# Interface substitutions in a nanobody designed against a spondin domain-containing protein

The starting design was a 125-residue nanobody directed at a spondin domain-containing protein from an Acidobacteriota bacterium. All structures were computed, and the binding outcomes were derived from them rather than measured. Residues are numbered sequentially along each chain.

Target sequence: MRSTLLLALLVGSCSVWWVGCGDGEDAPVAPTSIVPAIPVEPAGQCPASATYGVTFRATWDAASHGDSPPFPSGAHFSRVVGTTHVEEASFWSSGGIATDGIEIMAETGAVDVLCDEVQAEVGSGRANGCIRGQEGSFRSPGTVTLSFEADEGFPFLTLVSMIAPSPDWFVGVDGIGLREGECWAPRIEMDLAGYDAGTDSGATFTAPNADVTPHEPIGPIDDLPAGVREVPFATLVLEREDGE

Starting nanobody: QVQLQESGGGLVQAGGSLRLSCAASGRTLRIQGSGWFRKAPGKEREFVAAISFYNGKTYYADSVKGRFAFSRDNAKNTVYLQMNSLKPEDTAVYYCVASLSSGPHYESPGRYHYWGQGTQVTVSS

The predicted pose of the binder on its target:
């Protein structure tokens, strides 16, 4: 006769209709009140700075980018260069006009003029110094690494590198956020498309120099077939090194 | 990584209103900003509005200023475009967009890493 109490449990299945509560499986989210009442997070404050290890993986190769135009035997990327900065700073953008620093980087791989442009923004409090990768260029396919310190005052990253040889083609990121929610992203991975800097009208990787005046907007490499220009030329991976 | 789903399009009389919604799913905490673009038949894709998630500022194309209002519901990972005083020239497919970047070039389609499938807005006279 004691099984009768257990049968009441079955009836107590809150199938009760006003259980809009049954329907309120949605409603069991009553935990909203929990969040505000949770005790202080013990060591959850985001540090003022973070160190990032950067892996730049050059993926430009004959297998992926084909032979139309021909894959150049000396394929390489220029020294990675950029900065961390405030939201309002910009060093390049799709649809924008290349500065002298971007033109020279995209046509020659030289970084000093772009770093001078970064230093001007440092002087106005809008950037945190020029990030310079390992001296020299590096072959594609291949990998280089660098590191930088991100500061809460400068939570956006811009990096560029020349696709070489090329007239004025480059890869980069333009003001990507280093924070995820309220703290530093533990990892950022991005495929890098090729851009035409709008400063040279050469149509192939090995085309002779053909300067464009006035400069045209930075955009996709329209001289390349869609099946080539849409293939990423590199992968950028940022990993936070101080998450121990 | 991030998927964007527009809703709230449809047919409306000139002078009427619509509210577009864009719900984001996936790894949304890295999104730094969102926007709307539109494409009318025979016309180039056109910037409509943007919002920075970093500072909350909103930006509008001149053709929609004062008529359209952009807002965000952080708790729902959703942005909204309130469209008032609609005109036949507002007829287009409206695309929600999101970026991992932030900064002054919010009008450029190339700033946006994620694009929705679009929702049709038709304004009849």
């Amino acid at each position: 006769m004691r099984s009768t109490l257990l049968l009441a449990l079955l009836v107590g299945s809150c199938s009760v209709w006003w259980v809009g509560c049954g329907d309120g499986e949605d409603a069991p989210v009553a935990p909203t009140s929990i969040v505000p009442a949770i005790p202080v997070e013990p060591a959850g404050q985001c540090p003022a700075s973070a160190t990032y290890g950067v892996t730049f993986r050059a993926t430009w190769d004959a297998a992926s980018h084909g032979d139309s135009p021909p894959f150049p035997s000396g394929a390489h990327f220029s020294r990675v260069v950029g900065t961390t900065h405030v939201e309002e700073a910009s060093f390049w953008s799709s649809g924008g006009i290349a500065t002298d620093g971007i033109e020279i980087m995209a046509e020659t791989g030289a970084v000093d003029v772009l770093c001078d442009e970064v230093q001007a923004e440092v002087g106005s409090g809008r950037a945190n110094g020029c990030i310079r990768g390992q001296e020299g260029s590096f072959r594609s396919p291949g990998t280089v690494t660098l590191s930088f310190e991100a500061d809460e005052g400068f939570p956006f990253l811009t990096l560029v590198s020349m696709i070489a040889p090329s007239p004025d083609w480059f890869v980069g990121v333009d003001g990507i956020g280093l924070r995820e929610g309220e703290c530093w992203a533990p990892r950022i991975e991005m495929d890098l498309a090729g851009y035409d800097a709008g400063t040279d009208s050469g149509a192939t990787f090995t085309a002779p120099n053909a300067d464009v005046t006035p400069h045209e907007p930075i955009g996709p490499i329209d001289d390349l077939p869609a099946g080539v220009r849409e293939v990423p030329f590199a992968t950028l991976v940022l990993e936070r090194e101080d998450g121990e | 990584q991030v998927q964007l789903q527009e809703s709230g399009g449809g047919l409306v009389q000139a002078g009427g209103s619509l509210r577009l919604s864009c719900a984001a799913s996936g790894r949304t905490l890295r999104i730094q900003g969102s926007g709307w673009f539109r494409k009318a038949p025979g016309k180039e894709r056109e910037f409509v509005a943007a919002i920075s998630f970093y500072n909350g500022k909103t930006y509008y194309a001149d053709s929609v200023k004062g008529r359209f209002a952009f807002s965000r519901d952080n708790a729902k990972n959703t942005v909204y475009l309130q469209m008032n005083s609609l005109k036949p020239e507002d007829t287009a497919v409206y695309y929600c967009v999101a970026s991992l970047s932030s900064g002054p070039h919010y009008e450029s389609p190339g700033r946006y890493h994620y694009w929705g499938q679009g929702t049709q807005v038709t304004v009849s006279s």

The nanobody met the target through all three CDR loops. In CDR1, R27, L29 and R30 gathered around target E180, while Q32 reached target F156, G177 and R179. In CDR2, S52, Y54 and N55 faced target E87. CDR3 ran along a target strand, with L100 and S102 forming backbone hydrogen bonds to its G177 and G175, and S101 and R111 engaging its D174. Farther along CDR3, P104, H105 and S108 met the target loop carrying S90, S93 and S94.

## CDR1 and CDR2

Our model estimated that R30L with G56D boosted binding, and this variant became the current lead. Leucine lay against target E180 and I188 as arginine had, and may have suited the nonpolar I188 better. Position 56 made no lasting contact as either residue. The nanobody repositioned, bringing H105 against target G95 and G96 while S52 and N55 lost their hydrogen bonds to target E87. Neither substitution could be credited alone.

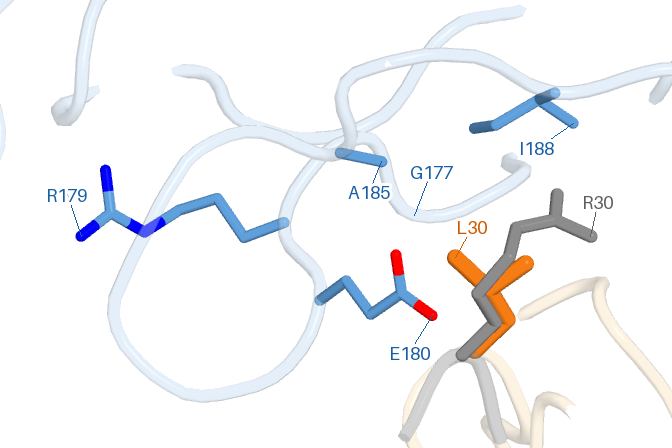
R30L near target E180 and I188, with the old side chain gray, the new one orange and target residues blue. The close-ups each come from a single predicted structure, whose polar contacts are dashed; the text counts only contacts that most of the models share.

## CDR3 along the target strand and neighboring loops

The predicted affinity of the L100Y/S101I variant decreased sharply, and it could not be placed reliably on the target. In the current lead, L100 rested against target M190 and S101 hydrogen-bonded to target D174. Isoleucine has no hydroxyl to offer that carboxylate, and tyrosine may have been too bulky beside the strand.

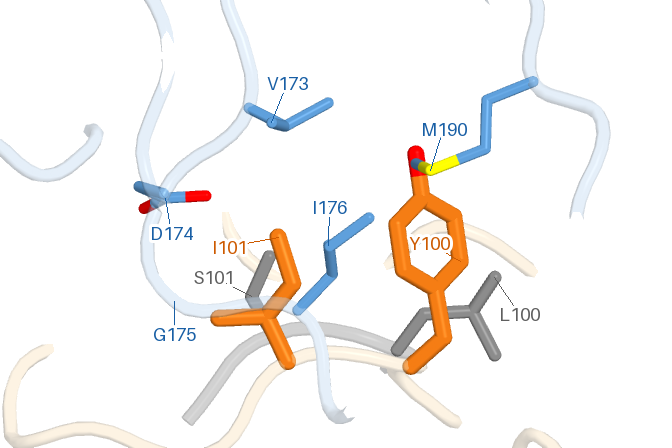
L100Y and S101I overlaid on the earlier pose, near target D174, G175, I176 and M190.

For Y54T with S102D, the computed verdict was a severely impaired binder with no dependable binding position. Both original residues had touched target E87 and F156, and S102 also hydrogen-bonded to the backbone of target G175. Threonine offered less surface than the aromatic ring, and aspartate would probably be repelled by the acidic E87.

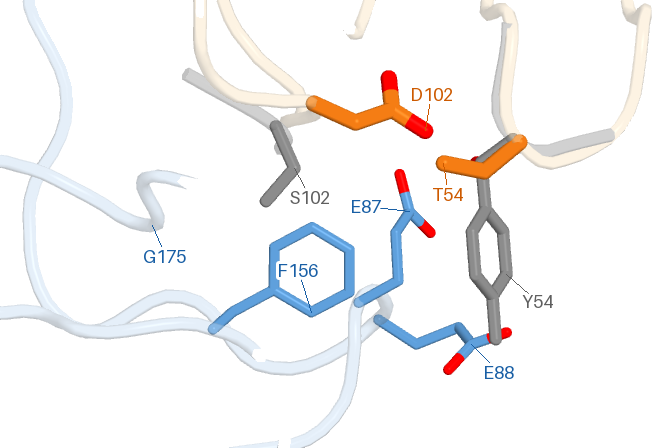
Y54T and S102D overlaid on the earlier pose, near target E87, F156 and G175.

Once S102D and S108N were in the sequence, predicted affinity was far lower, again without a credible placement. Asparagine may have disturbed the hydrogen bonds from S108 to target S94. However, S102D was shared with the previous variant, making a negative charge beside target E87 the likelier cause.

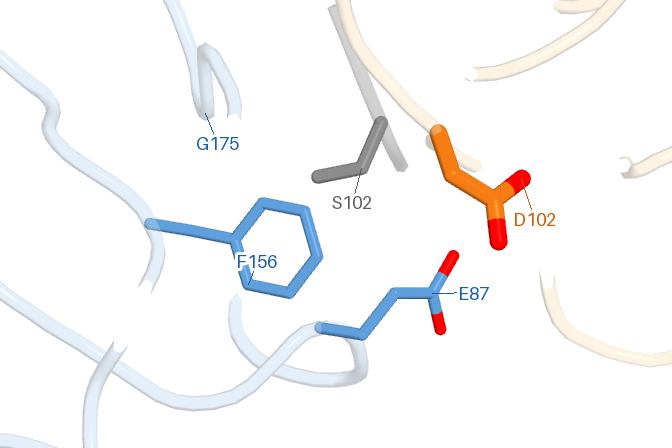
S102D overlaid on the earlier pose, near target E87, F156 and G175.

Put simply, L30I with P104L made the modelled nanobody stick much less tightly. It sat differently, and I30 kept the contact with target E180 but lost target I188, perhaps because isoleucine branches closer to the backbone than leucine. L104 touched target S90 as proline had, although removing proline may have loosened the loop.

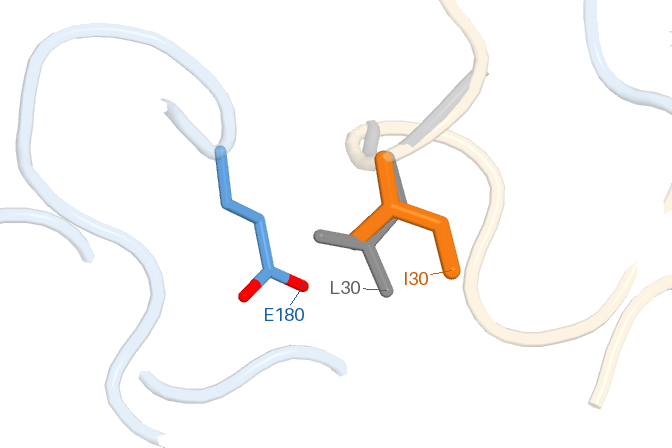
L30I beside target E180, with the old binder overlaid on the new pose.

The model estimated that L100I with S102R greatly diminished binding, leaving the placement uncertain. Arginine could in principle pair with target E87, but may have been too long to fit where serine lay against target F156 and G175. Isoleucine may also have fitted less well than L100 against target M190.

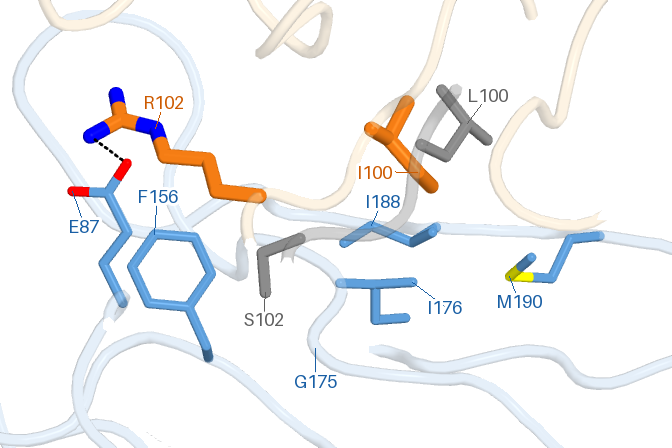
L100I and S102R near target E87, F156, G175 and M190.

## The flanking loops and target M190

The predicted affinity of the L29H/S108Y variant was essentially maintained, and the current lead was kept. H29 still touched target E180 and formed a backbone hydrogen bond with target G181. Y108 exchanged serine's hydrogen bonds to target S94 for ring contact along target residues S93 to G96. S52 and N55 regained their bonds to target E87, while H105 left target G95 and G96, so gains and losses may have balanced.

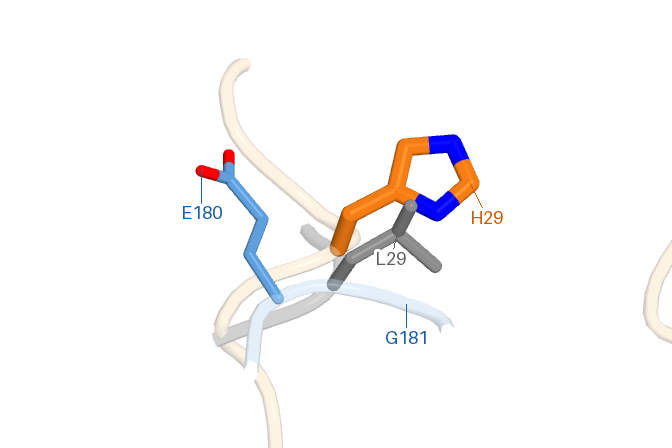
L29H beside target E180 and G181.

Q32Y with P104A was judged a roughly equivalent binder in the predictions and was not carried forward. In an altered orientation, Y32 kept glutamine's contact with target F156, reached target G177 and hydrogen-bonded to the backbone of target R179. A104 lost proline's contact with target S90, possibly offsetting those additions.

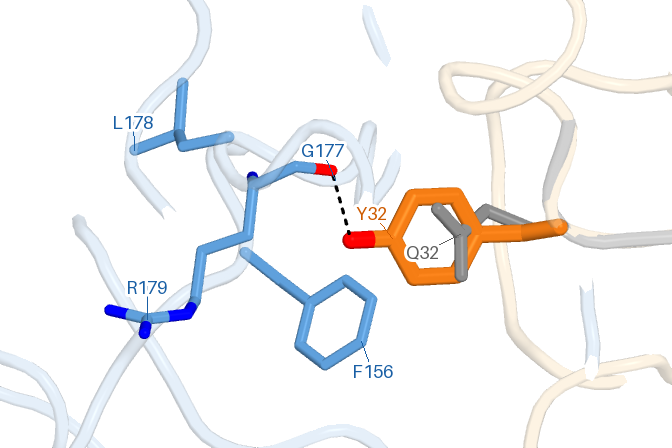
Q32Y near target F156, G177 and R179, with the old binder overlaid on the new pose.

With L30I and L100N in place, expected affinity was much lower. The nanobody moved, and I30 only grazed target E180 and again missed target I188. N100 still touched target M190, but a polar amide is a poor partner for methionine. The repeated drop with L30I suggested that leucine's shape mattered, although that substitution was never tested alone.

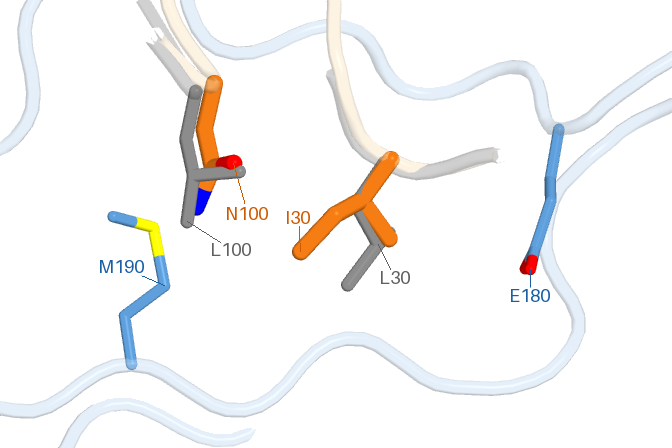
L30I and L100N near target E180 and M190, with the old binder overlaid on the new pose.

## The acidic patches at target E180, E87 and D174

In short, R27N with Y54R left the nanobody predicted to stick about as tightly as before, and the current lead stood. N27 gave up arginine's salt bridge with target E180 and its hydrogen bond to the backbone of target R187. As the nanobody resettled, R54 lost tyrosine's contact with target F156 but formed salt bridges with target E87 and E88. Charge pairing at one patch may have compensated for its loss at the other.

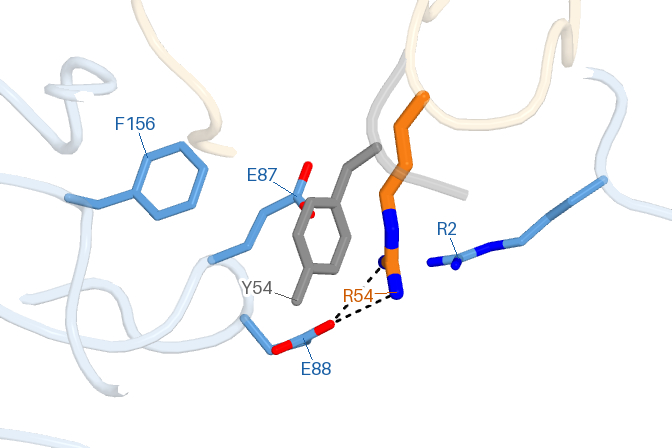
Y54R near target E87, E88 and F156.

Our model indicated that R27Y with S101T strongly diminished binding. Y27 hydrogen-bonded to target E180 but could not form a salt bridge. T101 touched target D174 and G175 without serine's hydrogen bonds, and the displaced nanobody lost the backbone pairing of S102 with target G175. Threonine's extra methyl group may have disturbed the fit along the strand.

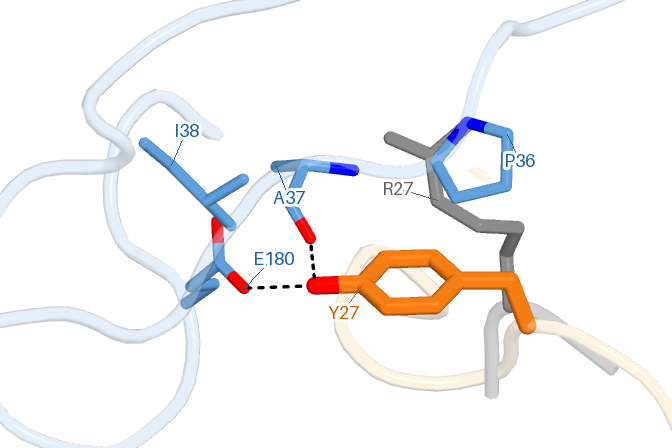
R27Y near target E180, with the old binder overlaid on the new pose.

The computed affinity of the N55S/P104K variant increased, making it the current lead. S55 only brushed target E87, where asparagine had made no lasting contact, and K104 traded proline's contact with target S90 for glancing ones with target E88 and S90. These light contacts hardly explained the gain, though lysine might suit the acidic surroundings. The nanobody also adjusted its position, forming hydrogen bonds from L29 to target G181, Q32 to target R179 and S52 to target E87.

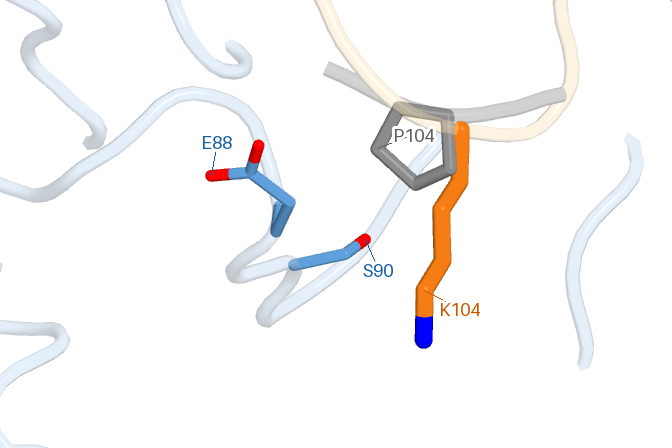
P104K near target E88 and S90, with the old binder overlaid on the new pose.

## Contacts around target S94, F156 and E180

The modelled verdict on S108V with G110D was an equivalent binder, and neither substitution was retained. V108 rested against target S94 in place of serine's hydrogen bond to its backbone. D110 hydrogen-bonded to S94 and touched target P220, where glycine had only skimmed the target. In the changed orientation, one polar contact apparently stood in for another.

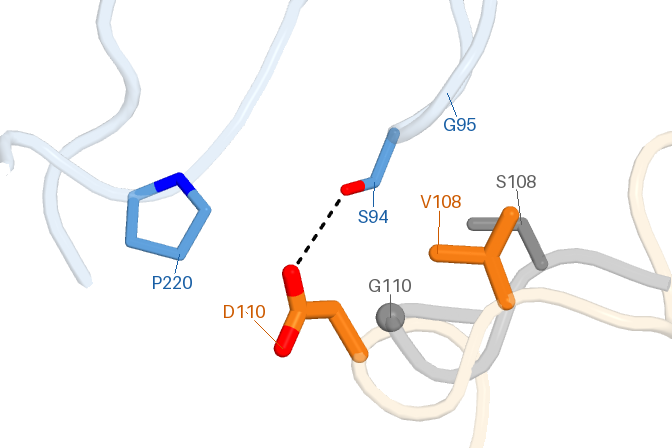
S108V and G110D near target S94, G95 and P220.

After Q32N and S102V were introduced, predicted affinity was lower, and the current lead remained. The nanobody shifted, and the shorter N32 scarcely reached target F156 and G177 and lost the hydrogen bond to the backbone of target R179. V102 preserved contact with target E87 and F156 and the backbone pairing with target G175, but lacked a hydroxyl to bond with E87. Either loss could have contributed.

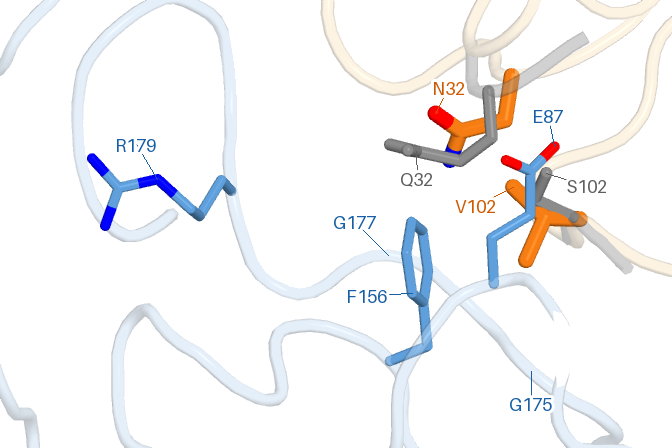
Q32N and S102V near target E87, F156, G175, G177 and R179.

Simply stated, R27L with H113L was predicted to make the nanobody stick far less tightly, with no trustworthy placement. Leucine could replace neither the salt bridge from R27 to target E180 nor its hydrogen bond to the backbone of target R187. H113 had rested against target M190, and the effect of replacing it could not be separated.

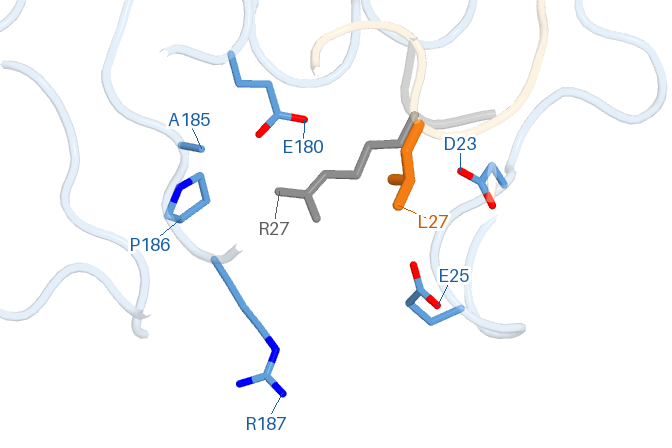
R27L overlaid on the earlier pose, near target E180 and R187.

## The resulting interface

The best design overall carried R30L, N55S, G56D and P104K. It was predicted to bind better than the starting nanobody, with a confidently modelled interface.

Final nanobody: QVQLQESGGGLVQAGGSLRLSCAASGRTLLIQGSGWFRKAPGKEREFVAAISFYSDKTYYADSVKGRFAFSRDNAKNTVYLQMNSLKPEDTAVYYCVASLSSGKHYESPGRYHYWGQGTQVTVSS

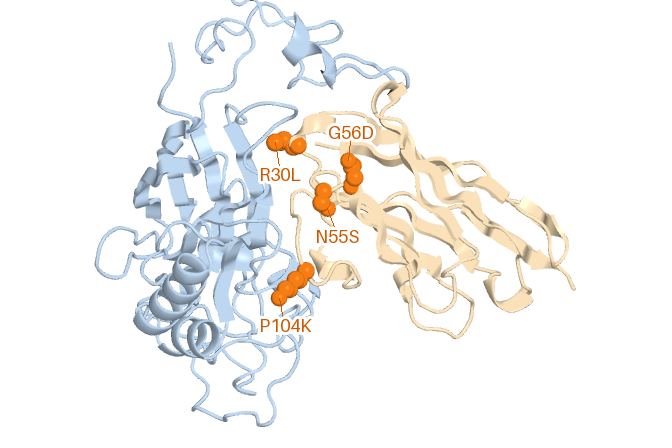
The final complex, with the target pale blue, the nanobody pale orange and side chains that differ from the start as orange spheres.

Because substitutions came in pairs, preferences at single positions remain inferences. The predictions favored a CDR3 closely paired with the target strand from D174 to G177, with leucine at nanobody position 100 against target M190 and small hydroxyl-bearing serines at 101 and 102. Every variant that altered these positions fared worse, so bulk, branching and charge are best avoided at the serines, especially aspartate facing target E87.

Around that core, the predictions favored leucine over isoleucine at nanobody position 30, against target I188, and a side chain at 32 long enough to reach target R179, such as glutamine or tyrosine. Position 54 accommodated tyrosine against target F156 or arginine paired with target E87 and E88. Arginine at 27 suited target E180, and its removal was tolerated only alongside Y54R, while R111 remained paired with target D174. Nanobody positions 29, 108 and 110 appeared more permissive, and 104 accepted alanine or lysine, although the variant with leucine there fared poorly.